# Recognizing a helical surface on a rice-tribe kinase domain

A nonpolar patch bordered by charges of both signs poses a double problem: a binder must fit the patch closely while accommodating the acidic and basic groups around it. Here the patch belonged to a segment of a serine-threonine/tyrosine-protein kinase catalytic domain-containing protein from Oryzeae, the rice tribe.

Target sequence: MKGHLTAKADVFAFGVVTLETVAGRLNTDNSLEESKIYLLEWVWSLYEKKQVLGIVDPRLKAFNPKEAMRVIHVALLCTQGSPHQ

Starting 93-residue minibinder: SKKKELVKAFLTLIKIFFERVAIEKDDPKKAEKKLKKLFKKLKKVADIVDDGKVDEKVIKSFFKEIVSLFPADDQPKLKKMFKVFLKAFKLLN

In silico complex, binder last:
Amino acid sequence: MKGHLTAKADVFAFGVVTLETVAGRLNTDNSLEESKIYLLEWVWSLYEKKQVLGIVDPRLKAFNPKEAMRVIHVALLCTQGSPHQ
Amino acid sequence: SKKKELVKAFLTLIKIFFERVAIEKDDPKKAEKKLKKLFKKLKKVADIVDDGKVDEKVIKSFFKEIVSLFPADDQPKLKKMFKVFLKAFKLLN
């Protein structure tokens, strides 16, 4: 029981850390536009618009878009988190 | 498999983190040599992942080999990323 709840938190945490690293920003940044303050909300909104590669840190010049999509997809799955997944 | 996809995502995350660190340190010659070493180690693990032979021991060994390629100031964050990843990895079948 207790280990199962902690496990979901660890999977979720990996997803968040992953997105922060890809985007080059913290999960919450009050200095940004309102639509971007919360990283997860921003990422999901772009994902729904099929524009999610827009979250990638613009300073990254040599990233592979296919690899970035894989990373982002895994991170989104981790943050949705079901005990059965 | 979910473990395979998670590991591949983590390998890419390490590459991305290294690139960001290299940009911040602004030392292209030193970064280039370390990047080549990192890519060799990433390829070794990627091959093991593709063969379906990845486990916790392989992942820990890989991480020990690559952590020193990062600047000392950035190693704590990399270690934190690894700790969270490893917990997630151990939860999947």
């Amino acid at each position: 029981m207790k280990g199962h709840l902690t496990a979901k938190a660890d999977v979720f945490a990996f997803g968040v850390v992953t997105l922060e690293t890809v985007a080059g920003r913290l999960n919450t940044d009050n200095s940004l536009e309102e639509s971007k303050i919360y990283l997860l909300e921003w990422v999901w909104s772009l994902y729904e618009k099929k524009q999610v590669l827009g979250i990638v840190d613009p300073r990254l010049k040599a990233f592979n878009p296919k690899e970035a999509m894989r990373v982002i997809h895994v991170a989104l799955l981790c943050t949705q988190g079901s005990p059965h997944q | 498999s979910k473990k395979k996809e998670l590991v591949k995502a983590f390998l890419t995350l390490i590459k991305i983190f290294f690139e960001r660190v290299a940009i911040e340190k602004d030392d292209p010659k030193k970064a280039e040599k370390k990047l080549k070493k990192l890519f060799k180690k990433l390829k070794k693990v990627a091959d093991i992942v593709d063969d379906g032979k990845v486990d916790e021991k392989v992942i820990k060994s890989f991480f020990k080999e690559i952590v020193s390629l990062f600047p000392a100031d950035d190693q704590p964050k990399l270690k934190k990323m690894f700790k969270v990843f490893l917990k997630a990895f151990k939860l999947l079948n």

All structures were modeled, and every effect on binding is a computed estimate that no experiment has tested.

The binder laid helices 1 and 4 across target Phe14, Val17, Thr21, Val71 and Val74, with target Asp10, Asp57, Arg59, Glu67 and Arg70 at the margins. Each variant was made by substitution in the parent, meaning the best binder design up to that point.

## Helix 1 and the edges of the site

The helix 1 substitution p.Glu19Leu ranked lower than the parent. Glutamate had rested against target Leu60 and hydrogen-bonded to the backbone of target Lys61 and Ala62. Leucine cannot make those bonds and only grazed this loop, which probably explained the decline.

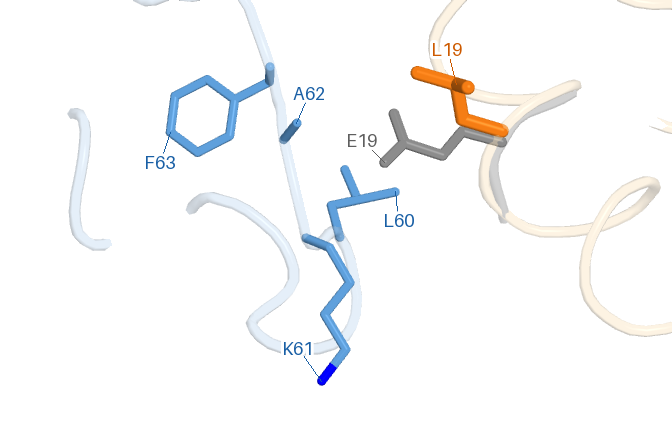
Binder p.Glu19Leu, with the old side chain gray, the new one orange, and target Leu60, Lys61, Ala62 and Phe63 blue. These views use one predicted model apiece and draw its polar contacts as dashes; the text follows the consensus of the predictions, so the two can differ.

With p.Lys8Leu + p.Lys80Arg, the ranking hardly moved and the parent was kept. Leucine preserved the contact with target Arg70 while removing a neighboring positive charge. Neither side chain at binder position 80, in helix 4, engaged the target consistently.

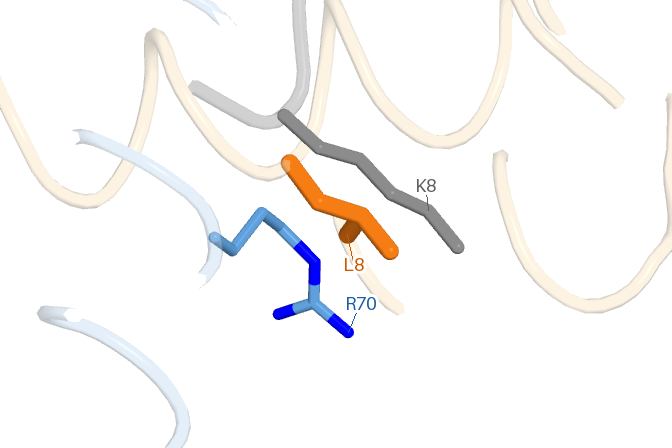
Binder p.Lys8Leu beside target Arg70.

The calculation strongly disfavored p.Lys8Pro + p.Phe85Leu + p.Lys87Asp. The original residues had met target Arg70, Phe14 and Asp10, respectively, but the variant could not be placed reliably. Proline may have disrupted helix 1, while helix 4 may have suffered from a lost aromatic contact or repulsion between aspartates.

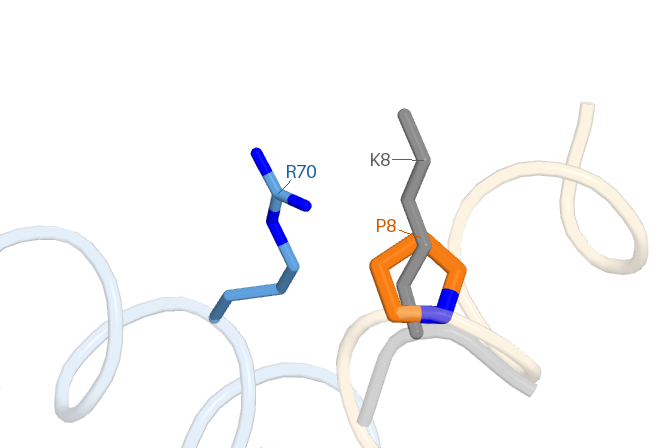
Binder p.Lys8Pro with target Arg70.

The variant p.Thr12Asp + p.Glu19Leu + p.Ile23Leu, all in helix 1, ranked higher and became the parent. Aspartate retained threonine's contacts with target Glu67 and Val71 and, despite the nearby acid, formed a salt bridge to target Arg70, replacing one from binder Glu5. Binder Leu19 again skimmed the loop, and Leu23 lost isoleucine's contact with target Arg59. The new bridge may have helped, but its contribution was not isolated.

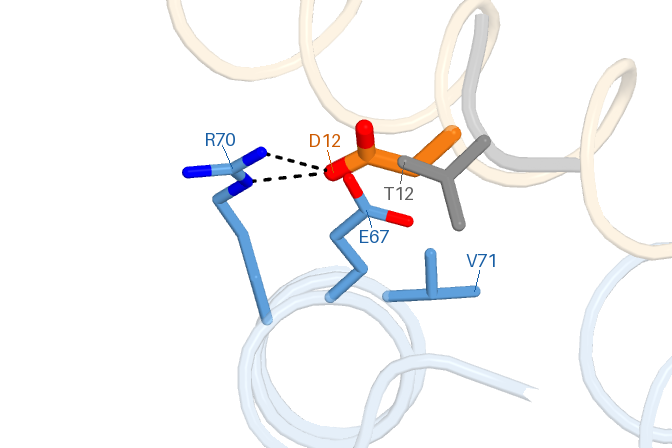
Binder p.Thr12Asp among target Glu67, Arg70 and Val71.

## Helix 4 over target Phe14

On its own, p.Val84Leu was predicted to bind more tightly, and it was carried forward. Both side chains touched target Ala13, Phe14 and Val17, so the longer leucine presumably filled the same space better. Nearby, binder Lys87 gained a salt bridge to target Asp10.

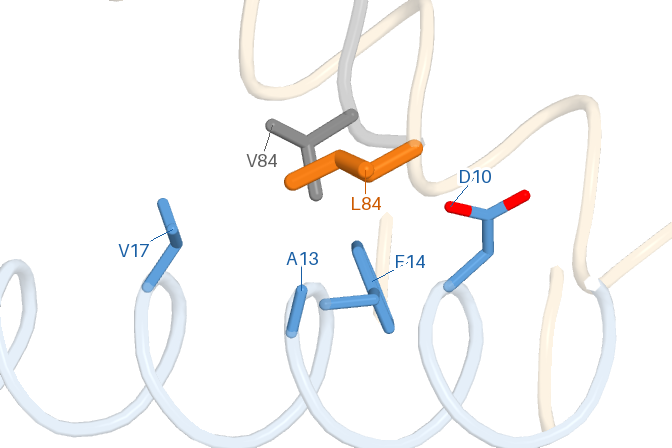
Binder p.Val84Leu with target Asp10, Ala13, Phe14 and Val17.

The pair p.Leu84Met + p.Lys87Arg ranked far lower. Methionine reached the same target residues as leucine, while arginine stayed against target Asp10 without the salt bridge. Either methionine's flexibility or the lost ion pair could have contributed.

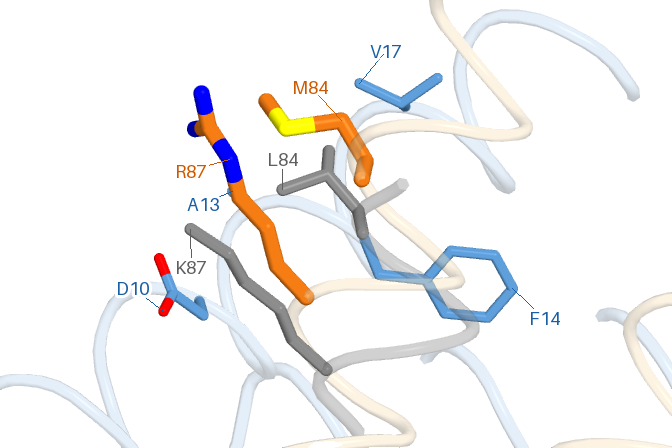
Binder p.Leu84Met + p.Lys87Arg facing target Asp10, Ala13, Phe14 and Val17.

## Helix 1 along target Glu67 to Val74

Much weaker binding was predicted for p.Ala9Ile. Alanine had touched target Val74, and isoleucine also reached target Arg70 and Val71, but binder Lys8 and Leu13 lost their respective contacts with those two residues. The extra bulk may have wedged the helices apart.

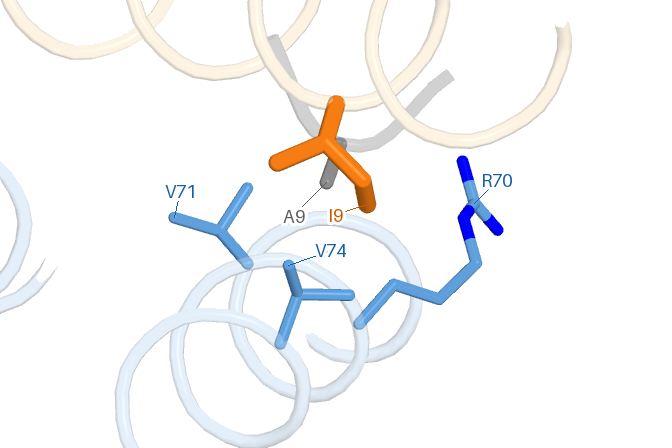
Binder p.Ala9Ile against target Arg70, Val71 and Val74.

The substitution p.Asp12Ser ranked about level with the parent and was not retained. Serine still touched target Glu67 and exchanged the salt bridge to target Arg70 for a hydrogen bond. A negative charge therefore seemed dispensable here.

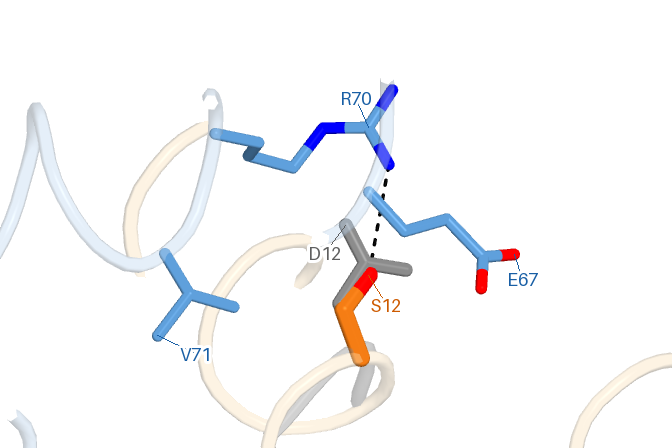
Binder p.Asp12Ser near target Glu67, Arg70 and Val71.

Combining p.Lys8Trp + p.Asp12His + p.Phe17Tyr made little difference, and the parent stood. Tryptophan lay against target Arg70 and tyrosine against target Thr21, as their predecessors had. Histidine contacted target Glu67, Arg70 and Val71 without aspartate's salt bridge.

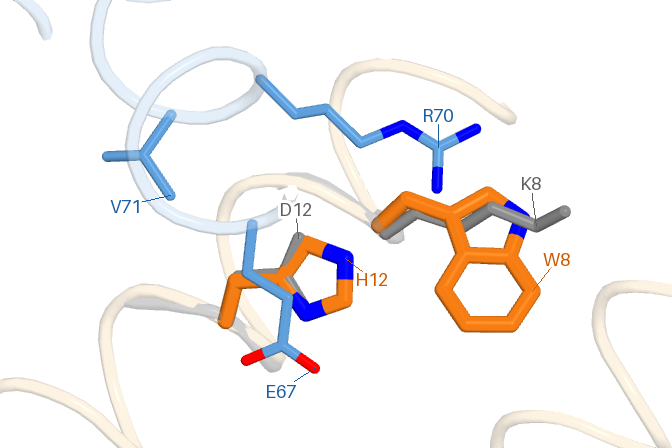
Binder p.Lys8Trp + p.Asp12His with target Glu67, Arg70 and Val71.

The charge reversal p.Lys8Glu left the ranking essentially unchanged and was not adopted. It turned a like-charge encounter with target Arg70 into a salt bridge, but water may have screened both interactions enough to make them minor.

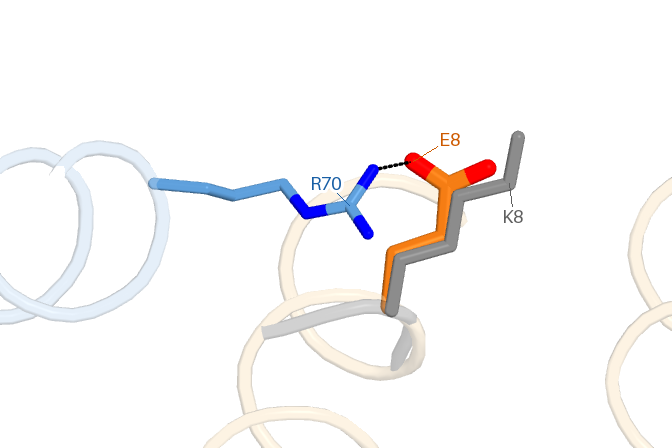
Binder p.Lys8Glu next to target Arg70.

The variant p.Ala9Leu was heavily disfavored. Leucine extended beyond target Val74 to Phe14 and Val71, while binder Leu6 lost target Phe14 and binder Lys8 lost target Arg70. As with isoleucine, new contacts came at the neighbors' expense, suggesting room for only a small side chain.

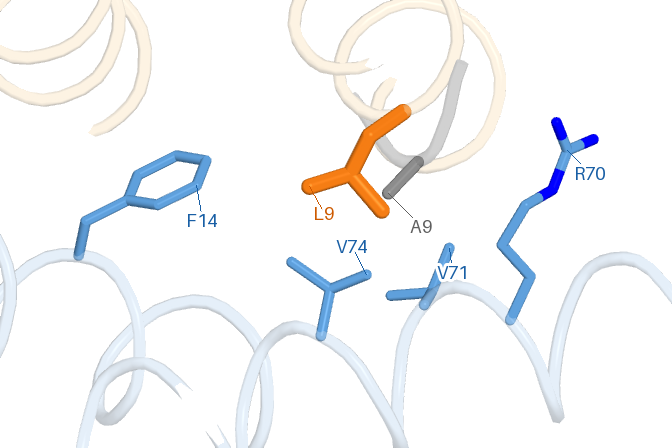
Binder p.Ala9Leu amid target Phe14, Arg70, Val71 and Val74.

## The target loop and neighboring helices

The calculation favored p.Ile16Leu + p.Met81Ile, which became the parent. In helix 1, leucine kept the contact with target Ala68 and added the loop's Phe63. In helix 4, isoleucine settled against target Thr21, which methionine had only brushed. Better nonpolar fit at either site may have outweighed the loss of binder Lys87's salt bridge and of binder Phe10's contact with target Phe14.

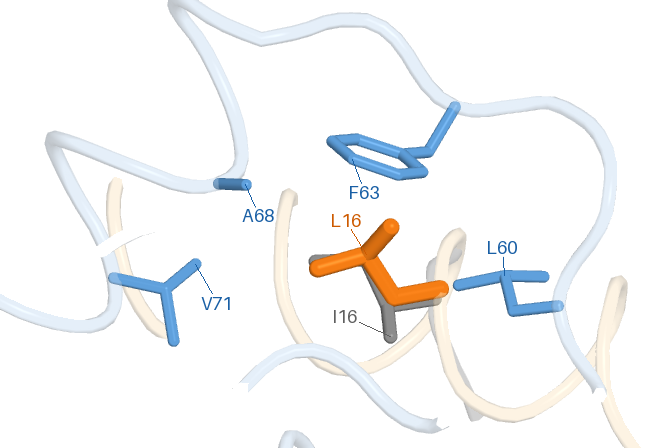
Binder p.Ile16Leu with target Leu60, Phe63, Ala68 and Val71.

The helix 1 variant p.Arg20Thr was predicted to bind more weakly. Arginine had lain along target Asp57 and Arg59, forming a salt bridge with the aspartate. Threonine scarcely reached the loop, and binder Leu16 lost target Phe63, so length and charge both plausibly mattered.

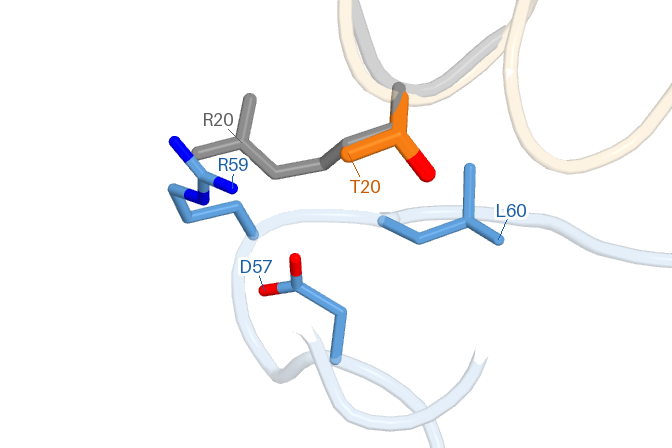
Binder p.Arg20Thr opposite target Asp57, Arg59 and Leu60.

The combination p.Arg20Thr + p.Asp51Ala also ranked below the parent. The same loop contacts disappeared, and binder position 51, in helix 2, offered no persistent target contact with either side chain.

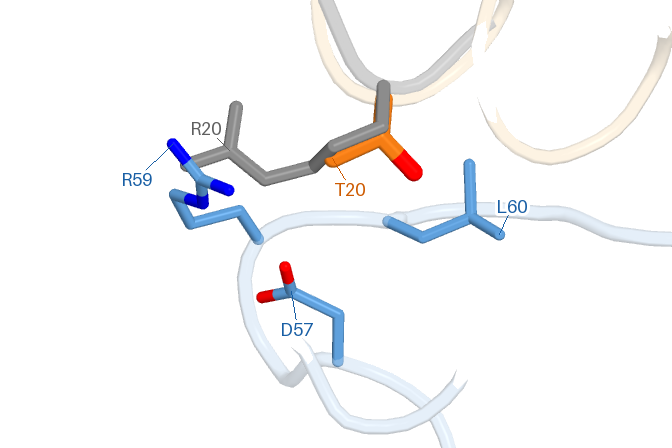
Binder p.Arg20Thr, from the double variant, with target Asp57, Arg59 and Leu60.

For p.Asp12His + p.Leu16Met + p.Lys80Glu, the calculation showed no clear preference, so the parent remained. Histidine gave up the salt bridge to target Arg70, which binder Glu5 took over. Methionine kept target Ala68 and traded target Phe63 for Val22 and Leu60, while binder position 80 stayed marginal. These exchanges may have balanced out.

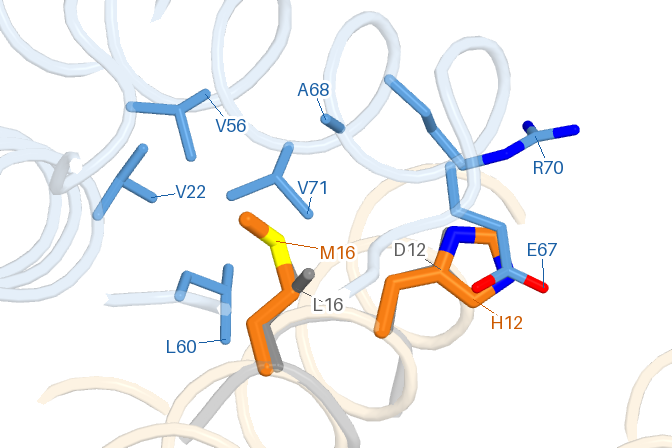
Binder p.Asp12His + p.Leu16Met with target Val22, Leu60, Glu67, Ala68 and Arg70.

## The periphery and center of the patch

The pair p.Glu24Tyr + p.Leu91Ile ranked alongside the parent and was set aside. In helix 1, tyrosine lost glutamate's faint contact with target Arg59. In helix 4, isoleucine kept target Ala7 and added target Val11, with no evident net benefit.

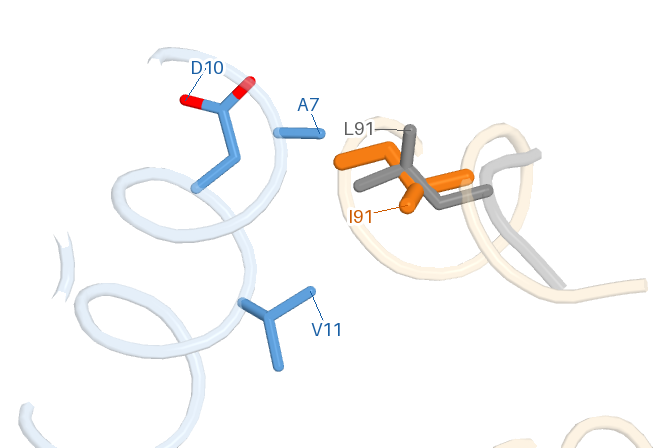
Binder p.Leu91Ile near target Ala7, Asp10 and Val11.

Tested alone, p.Lys8Leu was effectively neutral and did not replace the parent. Leucine touched target Arg70 as lysine had, again suggesting that the adjacent positive charges cost little.

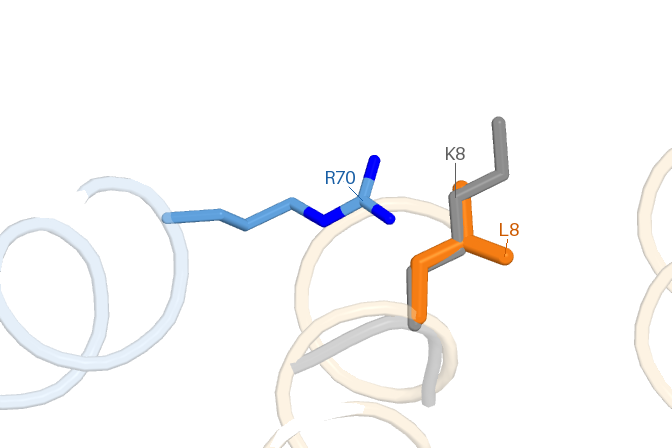
Binder p.Lys8Leu alongside target Arg70.

The variant p.Glu5Asp + p.Leu13Val + p.Lys87Gly fell far below the parent. In helix 1, valine held target Thr18 and Thr21 but lost target Val71, and binder Leu16 lost target Phe63 and Ala68. Glycine largely gave up the contact with target Asp10, while binder position 5 remained peripheral. A looser center or a glycine-destabilized helix 4 could have been responsible.

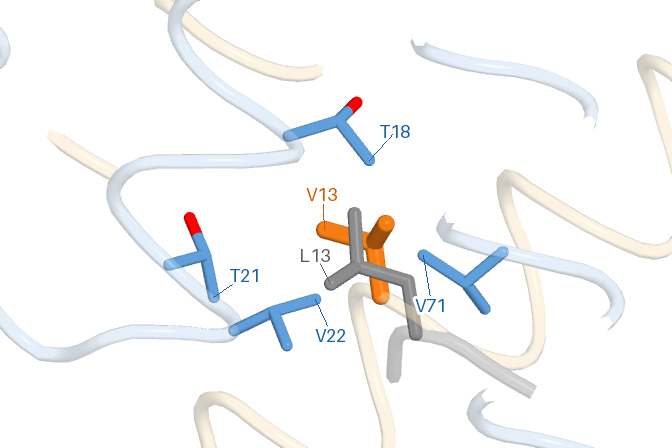
Binder p.Leu13Val among target Thr18, Thr21, Val22 and Val71.

## The interface as a whole

The best design carried p.Thr12Asp + p.Ile16Leu + p.Glu19Leu + p.Ile23Leu + p.Met81Ile + p.Val84Leu. It ranked far above the start, with a confidently predicted interface.

Final sequence: SKKKELVKAFLDLIKLFFLRVALEKDDPKKAEKKLKKLFKKLKKVADIVDDGKVDEKVIKSFFKEIVSLFPADDQPKLKKIFKLFLKAFKLLN

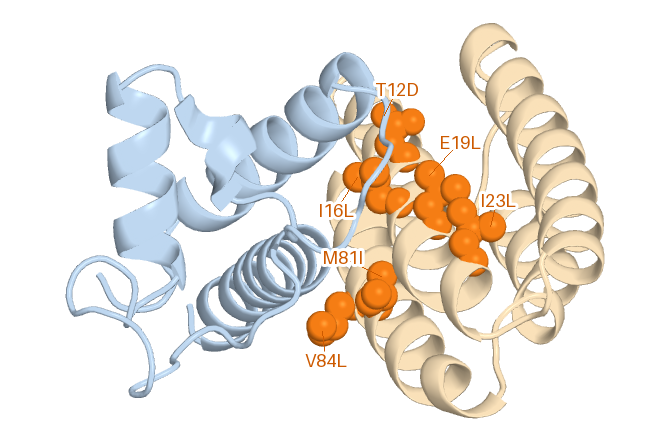
The final complex, with the target pale blue, the binder pale orange and side chains that differ from the start as orange spheres.

The predictions favored closely fitted nonpolar side chains at the center of this site. Single substitutions supported a small binder Ala9 against target Val74, binder Leu84 over target Ala13, Phe14 and Val17, and, at the edge, a long, basic binder Arg20 reaching target Asp57. Evidence for leucine at binder positions 13 and 16, isoleucine at 81, phenylalanine at 85 and lysine at 87 came only from combined changes.

Binder position 8 tolerated charged, aliphatic and aromatic residues, and position 12 several polar ones, so pairing charges with target Arg70 offered little by itself. The calculations argued against bulk at binder position 9, shortening Arg20 to threonine, and replacing Glu19 with leucine alone, although that substitution survived in combination. Proline or glycine within the contacting helices appeared only in strongly disfavored combinations and warranted caution.